# Designing a minibinder against an Actinomycetes archease domain protein

The binder covers an acid-rich helix and the neighbouring strands and loops of an archease domain-containing protein from Actinomycetes. This surface offers carboxylates, exposed backbone and a tryptophan.

Target sequence: MMTAADPTSGRDRAERGHRALPHTADLRIEAWAPTREGCLAEAVAATVEAFADPAGARPSREHLVELGGAGAEDRLVALLDEVVYRLDSAGEVPVATEVTWLPEGLRVRLAMADAASLAVTGAVPKAVTWHRLEFGGGPSGWRCAVTLDV

Starting binder, 76 residues: RRRERFEIRLRLEERRDEDTGEERPVLVPEVEFDGAPKLRVQAAAEVELRAFAEEHPSVPMREIRDARHEIYDAVR

This is the structural model for those sequences.
């Protein structure tokens, strides 16, 4: 039985945001924001939220990293790959992200929490892929979509 | 001012675990550079890794990820 309109079901895209998208073999995420830097930060959040609940997480350390990439798509992949790599190699995830656009790449500030301190809510991504990769902007803001290998 | 020079080579190896006999592909990057900026080498690496992945779709994406970070570690 279909119910009456549900305010939560009518939610539209806010000025900034992210979400997981349905996928049959891998996980697909979407993120958006008014700026490309904000969109990248939302993409990081979507990657973490694909498998963990960061609510209440306390960051214990901070990294400032530079990541190369000539174009927007390369930079998006390098950023999300850094997140997945640090999860796998050091057991940590970013819970706050600040992105600066450089001529040949990105400077990224990552506030990290121990992954073990978060409730697991989904499959842990193993890698970022170029499959159906999207990252672009226009008058209404920036959006990306990324397929993760889980 | 001279252009900085570098070369990134990607070599695929099949490696076998001597204990289990299990074989798997391993992507081995080799990086040579002379004075090139770190970000420029990293940007070139993204191009090379993407091209490689497109040409070798059977290579697990985890190998691409690990090779990326070997390249990053080699660039100081």
């Amino acid at each position: 039985m279909m119910t009456a309109a549900d305010p939560t079901s009518g939610r539209d895209r806010a000025e900034r945001g992210h979400r997981a998208l349905p996928h049959t073999a891998d996980l697909r995420i979407e993120a958006w924001a008014p700026t490309r830097e904000g969109c990248l930060a939302e993409a990081v959040a979507a990657t973490v939220e694909a498998f963990a609940d960061p609510a209440g997480a306390r960051p214990s350390r901070e990294h400032l990293v530079e990541l190369g990439g000539a174009g927007a798509e390369d930079r998006l992949v390098a950023l999300l790959d850094e997140v997945v790599y640090r999860l796998d190699s050091a057991g940590e995830v970013p819970v706050a992200t600040e992105v600066t656009w450089l001529p040949e790449g990105l400077r990224v500030r990552l506030a990290m929490a121990d992954a073990a301190s978060l409730a697991v809510t989904g499959a842990v991504p193993k890698a970022v892929t170029w499959h159906r990769l999207e990252f672009g902007g226009g008058p209404s803001g920036w959006r990306c979509a990324v397929t993760l290998d889980v | 001012r001279r252009r900085e020079r570098f070369e990134i080579r990607l070599r695929l190896e099949e490696r076998r675990d001597e204990d289990t006999g299990e074989e798997r592909p391993v992507l081995v990057p080799e990086v040579e550079f002379d004075g090139a900026p770190k970000l420029r080498v990293q940007a070139a690496a993204e191009v090379e890794l993407r091209a490689f992945a497109e040409e070798h779709p059977s290579v697990p994406m985890r190998e691409i990820r690990d090779a990326r970070h070997e390249i990053y570690d080699a660039v100081r």

All structures and binding effects here are evaluated in silico, not measured.

Binder helix 1 runs from target E66 and E104 to target W130, while helix 2 lies against target D81, Y85 and D88. Each variant is made from, and compared with, the working design, meaning the best so far. Residues belong to the binder unless marked as the target's.

Variant 1. L39Y+H69P changes a helix 1 leucine resting on target E66 and L67, and a helix 2 histidine hydrogen-bonded to target D81. In short, the prediction is much worse. No reliable binding pose emerges. Proline probably disrupts helix 2, though the bulky tyrosine may contribute.

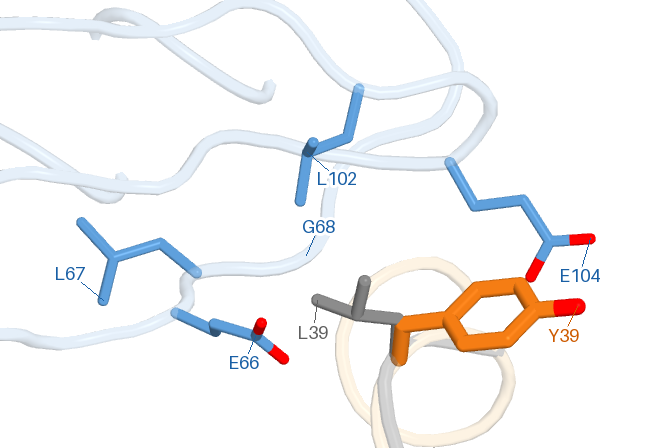
L39Y overlaid on the earlier pose near target E66 and L67, with the old side chain gray, the new one orange and target residues blue. The close-ups each come from a single predicted structure, whose polar contacts are dashed; the text follows the consensus of the predictions, so the two can differ.

Variant 2. R3P+Q42L replaces a loop arginine outside the interface and a helix 1 glutamine that hydrogen-bonds to the backbone of target G68. With these mutations, the binder is predicted to grip better, and it becomes the working design. L42 only grazes the target, but Y72 takes over the backbone bond, while L39 leaves target E66 and L67. This reseating may explain the gain, though neither mutation is tested alone.

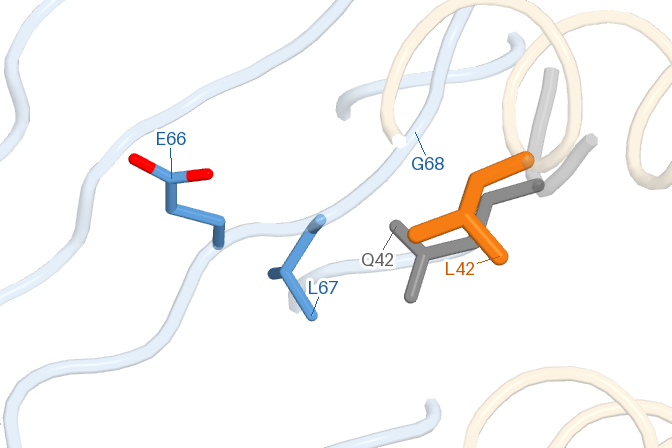
Q42L beside target E66, L67 and G68.

Variant 3. A51R alters a helix 1 alanine with no lasting target contact. Predicted affinity rises above the working design's, and the mutation is kept. R51 also stays off the target, while H69 switches its hydrogen bond from target D81 to E82. Added positive charge may suit the acidic surface, but direct contacts offer little explanation.

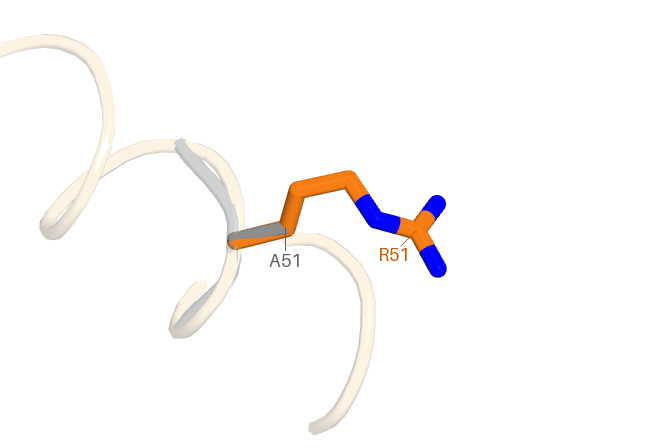
A51R, with no target residue near enough to draw.

Variant 4. L39I+E46R changes two helix 1 residues: L39, now against target L102, E104 and G105, and E46, against target G68 and D74. The computed summary is a large setback. The binder has no dependable placement. Arginine might seem suited to a nearby aspartate, but it may be too long here, and the isoleucine's share is unknown.

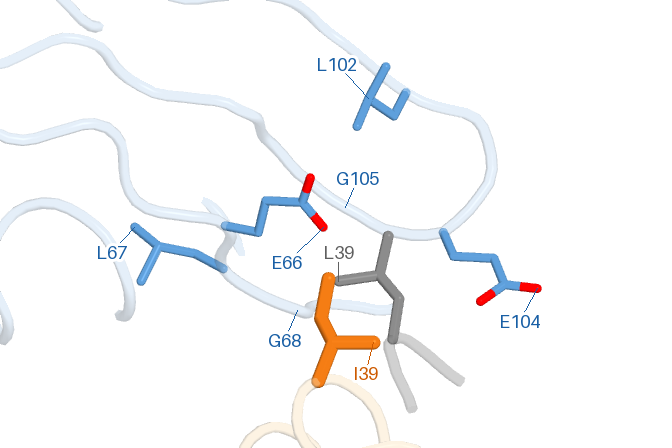
L39I near target L102, E104 and G105.

Variant 5. I64H+R68L replaces, on helix 2, an isoleucine touching target W130 and an arginine salt-bridged to target D81. Modelled binding shows a large regression from the working design. No clear pose remains. Leucine cannot pair with an acid, and histidine is a more polar partner for tryptophan, so either could be responsible.

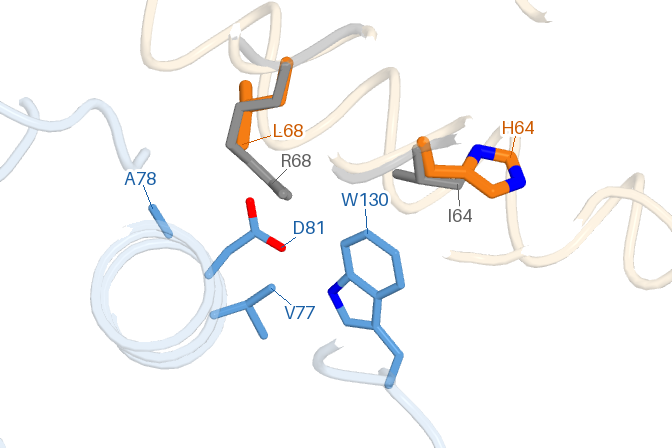
R68L and I64H overlaid on the earlier pose near target D81 and W130.

Variant 6. R50S+R65Y exchanges an arginine on each helix. R50 pairs with target E73 and lies on target W130, while R65 pairs with target D88 and hydrogen-bonds to the backbone of target K126. Put briefly, the prediction is far worse. The complex has no settled arrangement, plausibly because neither replacement can form a salt bridge.

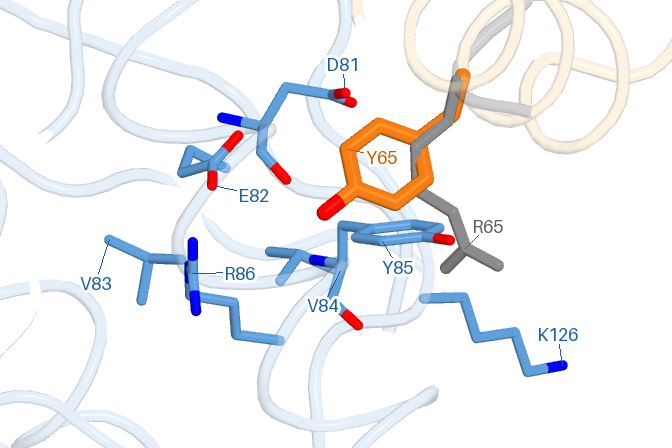
R65Y overlaid on the earlier pose near target D81, Y85 and K126.

Variant 7. E46H+E54A replaces two helix 1 glutamates, the first against target G68 and D74, the second off the interface. With this pair, the binder is expected to grip far worse. Yet H46 bonds to the backbone of target D74 and touches target V77, A78 and W130, and R68 gains a salt bridge to target E82. These added contacts do not explain the drop.

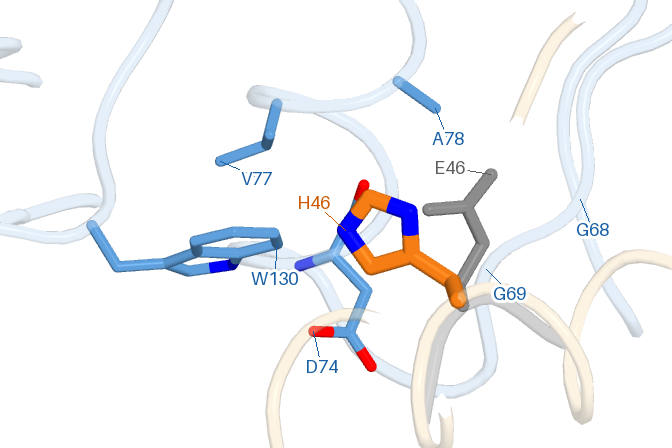
E46H among target D74, V77, A78 and W130.

Variant 8. L39A+H56N changes the leucine against target L102, E104 and G105, plus a loop histidine with no target partner. Predicted affinity stays about level, and the working design stands. A39 retains contact with target E104, while R40 loses its salt bridge to that residue. Neither the leucine's bulk nor that bridge appears essential.

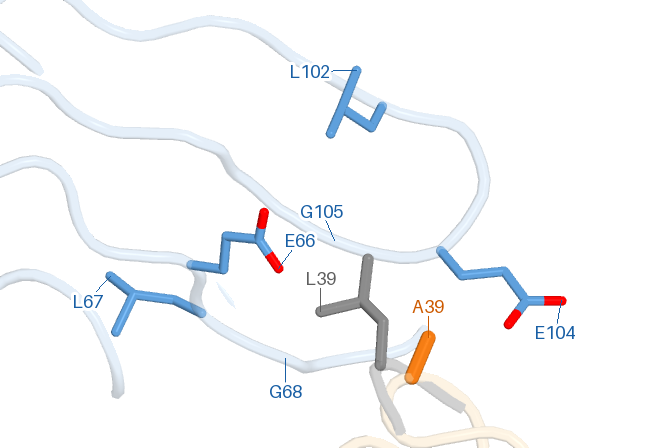
L39A near target L102, E104 and G105.

Variant 9. R50E+Y72L replaces the arginine paired with target E73 and a helix 2 tyrosine that rests on target L67 and bonds to the backbone of target G68. In summary, a large setback is predicted. No convincing pose is found. Glutamate probably repels target E73, and leucine has no hydroxyl to donate a hydrogen bond, but the effects cannot be separated.

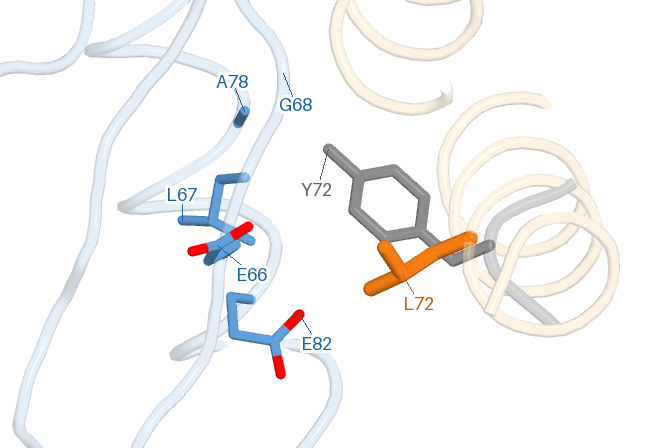
Y72L overlaid on the earlier pose near target L67 and G68.

Variant 10. K38R swaps a helix 1 lysine that makes no stable target contact. Computed binding shows essentially no change, so the mutation is not kept. R38 brushes target E66, and R68 adds contact with target A78. Exchanging like charges at the rim probably matters little.

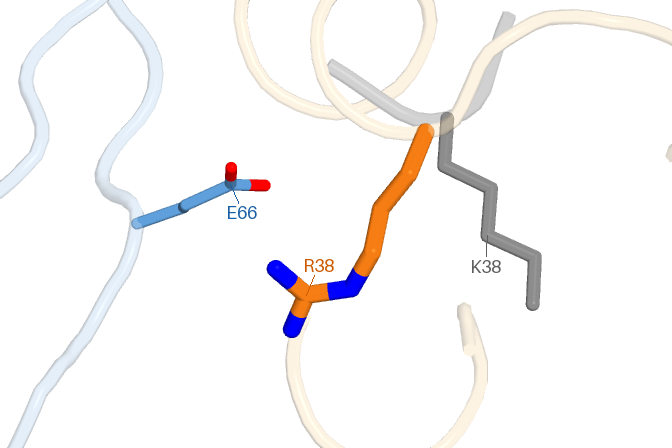
K38R beside target E66.

Variant 11. A43D+A53I changes two helix 1 alanines, lying against target G69 and W130 respectively. The predicted verdict is much worse. The binder cannot be placed with confidence. Aspartate may crowd the target loop or repel target E104, and isoleucine may fit poorly against the tryptophan.

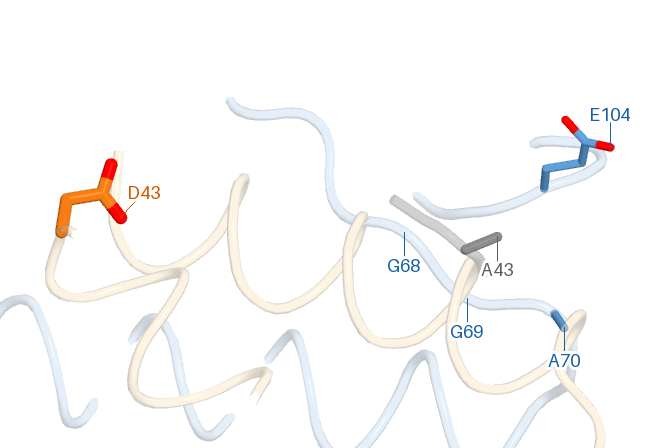
A43D overlaid on the earlier pose near target G69 and E104.

Variant 12. E46H+M61D replaces the glutamate against target G68 and D74, and a helix 2 methionine on target T129 and W130. With both, the modelled grip is far weaker. H46 touches target A78, D61 hardly reaches the target, and A53 slips off target W130. Aspartate probably replaces methionine's packing poorly, though E46H is common to this drop and that of variant 7.

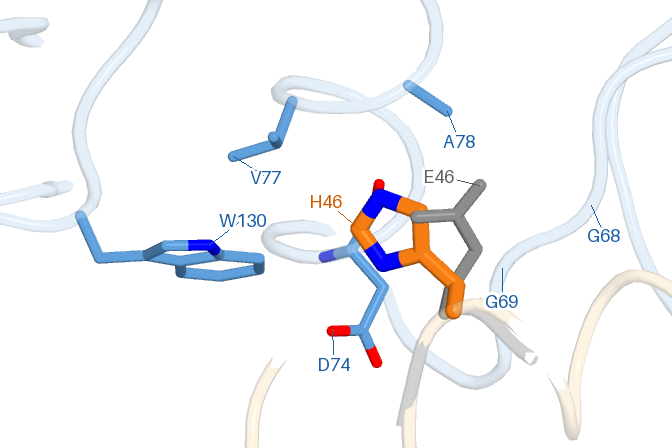
E46H near target D74, A78 and W130.

Variant 13. R65H+Y72H changes the helix 2 arginine that engages target D88 and K126, and the tyrosine at target L67 and G68. Expected affinity sinks below the working design's. H65 hydrogen-bonds to target D81 and touches target V84 and Y85 but forms no salt bridge, while H72 merely skims target E66. Histidine seems too short to reproduce either original interaction.

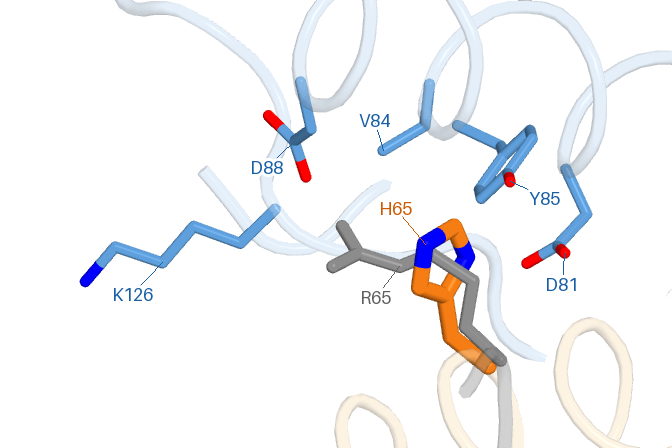
R65H near target D81, Y85, D88 and K126.

Variant 14. F6I+F52Y replaces phenylalanines in strand 1 and helix 1, neither in steady contact with the target. The computed summary is an improvement, and both mutations join the working design. Neither new residue engages the target. A53, M61 and I64 loosen from target W130, and R76 approaches the like-charged target R86. These contacts do not account for the gain, which may arise within the binder's own fold.

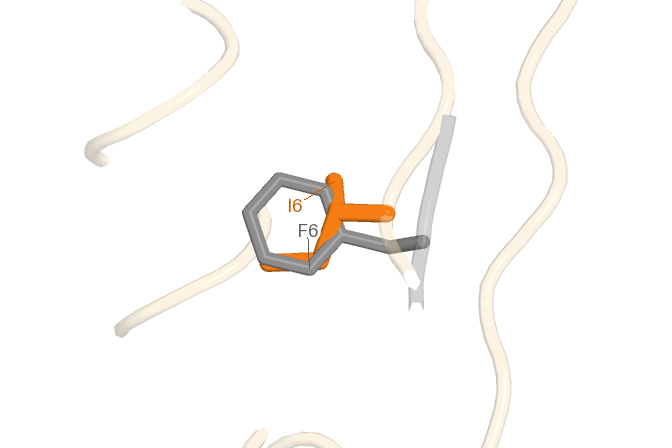
F6I, with no target residue near enough to draw.

Variant 15. R76I replaces the terminal arginine, which bonds to the backbone of target E66 and sits near target R86. Predicted binding is about unchanged, and the working design stays. I76 leaves the target, while A53, M61 and I64 return to target W130. Relief of repulsion may offset the lost hydrogen bond.

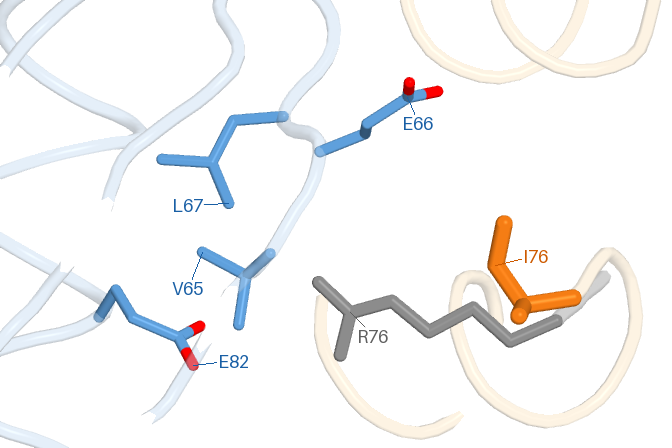
R76I near target V65, E66, L67 and E82.

Variant 16. V47H+M61V changes a helix 1 valine grazing target A70 and D74, and the methionine on target T129. In a word, the prediction is neutral, and neither mutation is kept. H47 remains peripheral, V61 rests on target A127 and T129, and R62 gains a salt bridge to target D88. A smaller hydrophobic residue seems adequate at position 61.

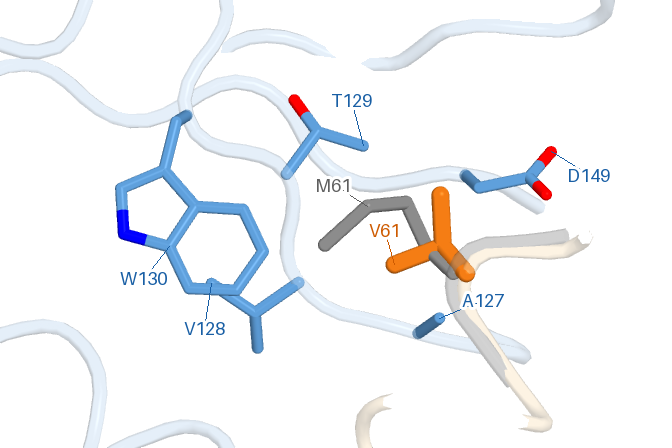
M61V near target A127, T129 and W130.

Variant 17. A53G changes the helix 1 alanine that now only brushes target W130. With glycine, the binder is predicted to grip about the same, so alanine stays. The light contact persists, and M61 and I64 settle against that tryptophan, suggesting the methyl group contributes little.

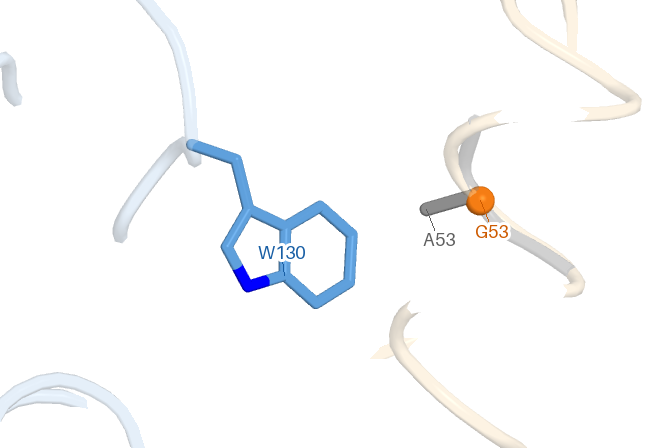
A53G beside target W130.

Variant 18. R40H+V47L replaces the helix 1 arginine salt-bridged to target E104 and the valine grazing target A70 and D74. Modelled affinity stays roughly level, and the pair is not adopted. H40 still touches target E104, L47 loses contact, and R50 gains a salt bridge to target D74. As in variant 8, the R40 bridge looks dispensable.

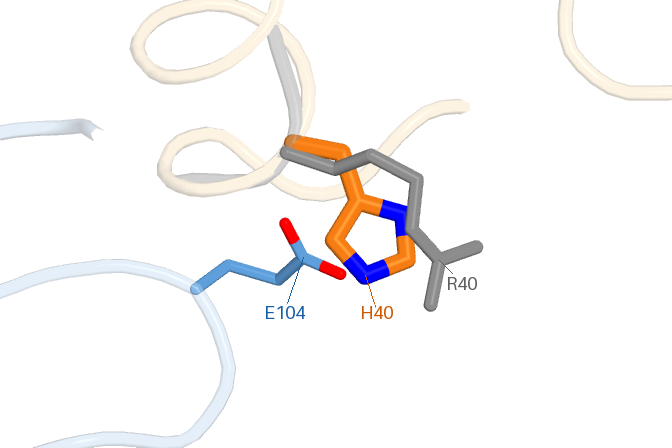
R40H beside target E104.

Variant 19. A43N+D66A changes the alanine against target G69 and E104, and a helix 2 aspartate skimming target Y85. The predicted summary is a setback. N43 bonds to the backbone of target A70, while E46 shifts from target D74 toward G69. A larger residue at position 43 may displace helix 1, which would also fit variant 11, though neither variant isolates it.

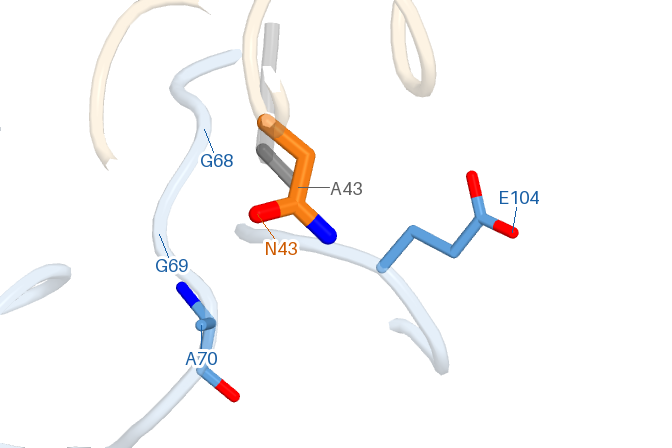
A43N near target G69, A70 and E104.

The best design overall is variant 14, carrying R3P+F6I+Q42L+A51R+F52Y. It is predicted to bind far better than the start, with a confidently modelled interface.

Final sequence: RRPERIEIRLRLEERRDEDTGEERPVLVPEVEFDGAPKLRVLAAAEVELRRYAEEHPSVPMREIRDARHEIYDAVR

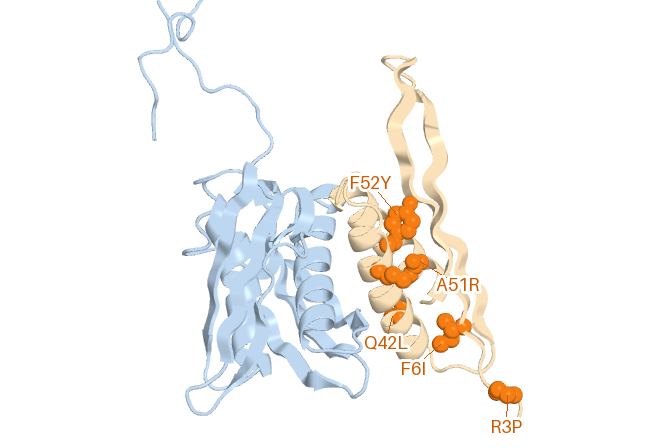
The final complex, with the target pale blue, the binder pale orange and side chains that differ from the start as orange spheres.

The predictions favor long, positive side chains facing the target's acidic helix: R50 at target E73, R68 at target D81 and R65 at target D88. They also favor keeping tyrosine at 72 for the backbone bond to target G68, histidine at 69 against target E82 and Y85, glutamate at 46, a small alanine at 43, and hydrophobic residues at 61 and 64 near target T129 and W130. These preferences are inferred from paired mutations, so individual contributions remain uncertain.

Positions 38, 40, 47 and 76 tolerate the substitutions tried, and 39 and 53 accept smaller residues. The predictions argue against removing the central arginines, putting proline in helix 2, enlarging position 43, or placing histidine or arginine at 46. The predicted gains all come from mutations at the rim or away from the interface that leave the central side chains in place.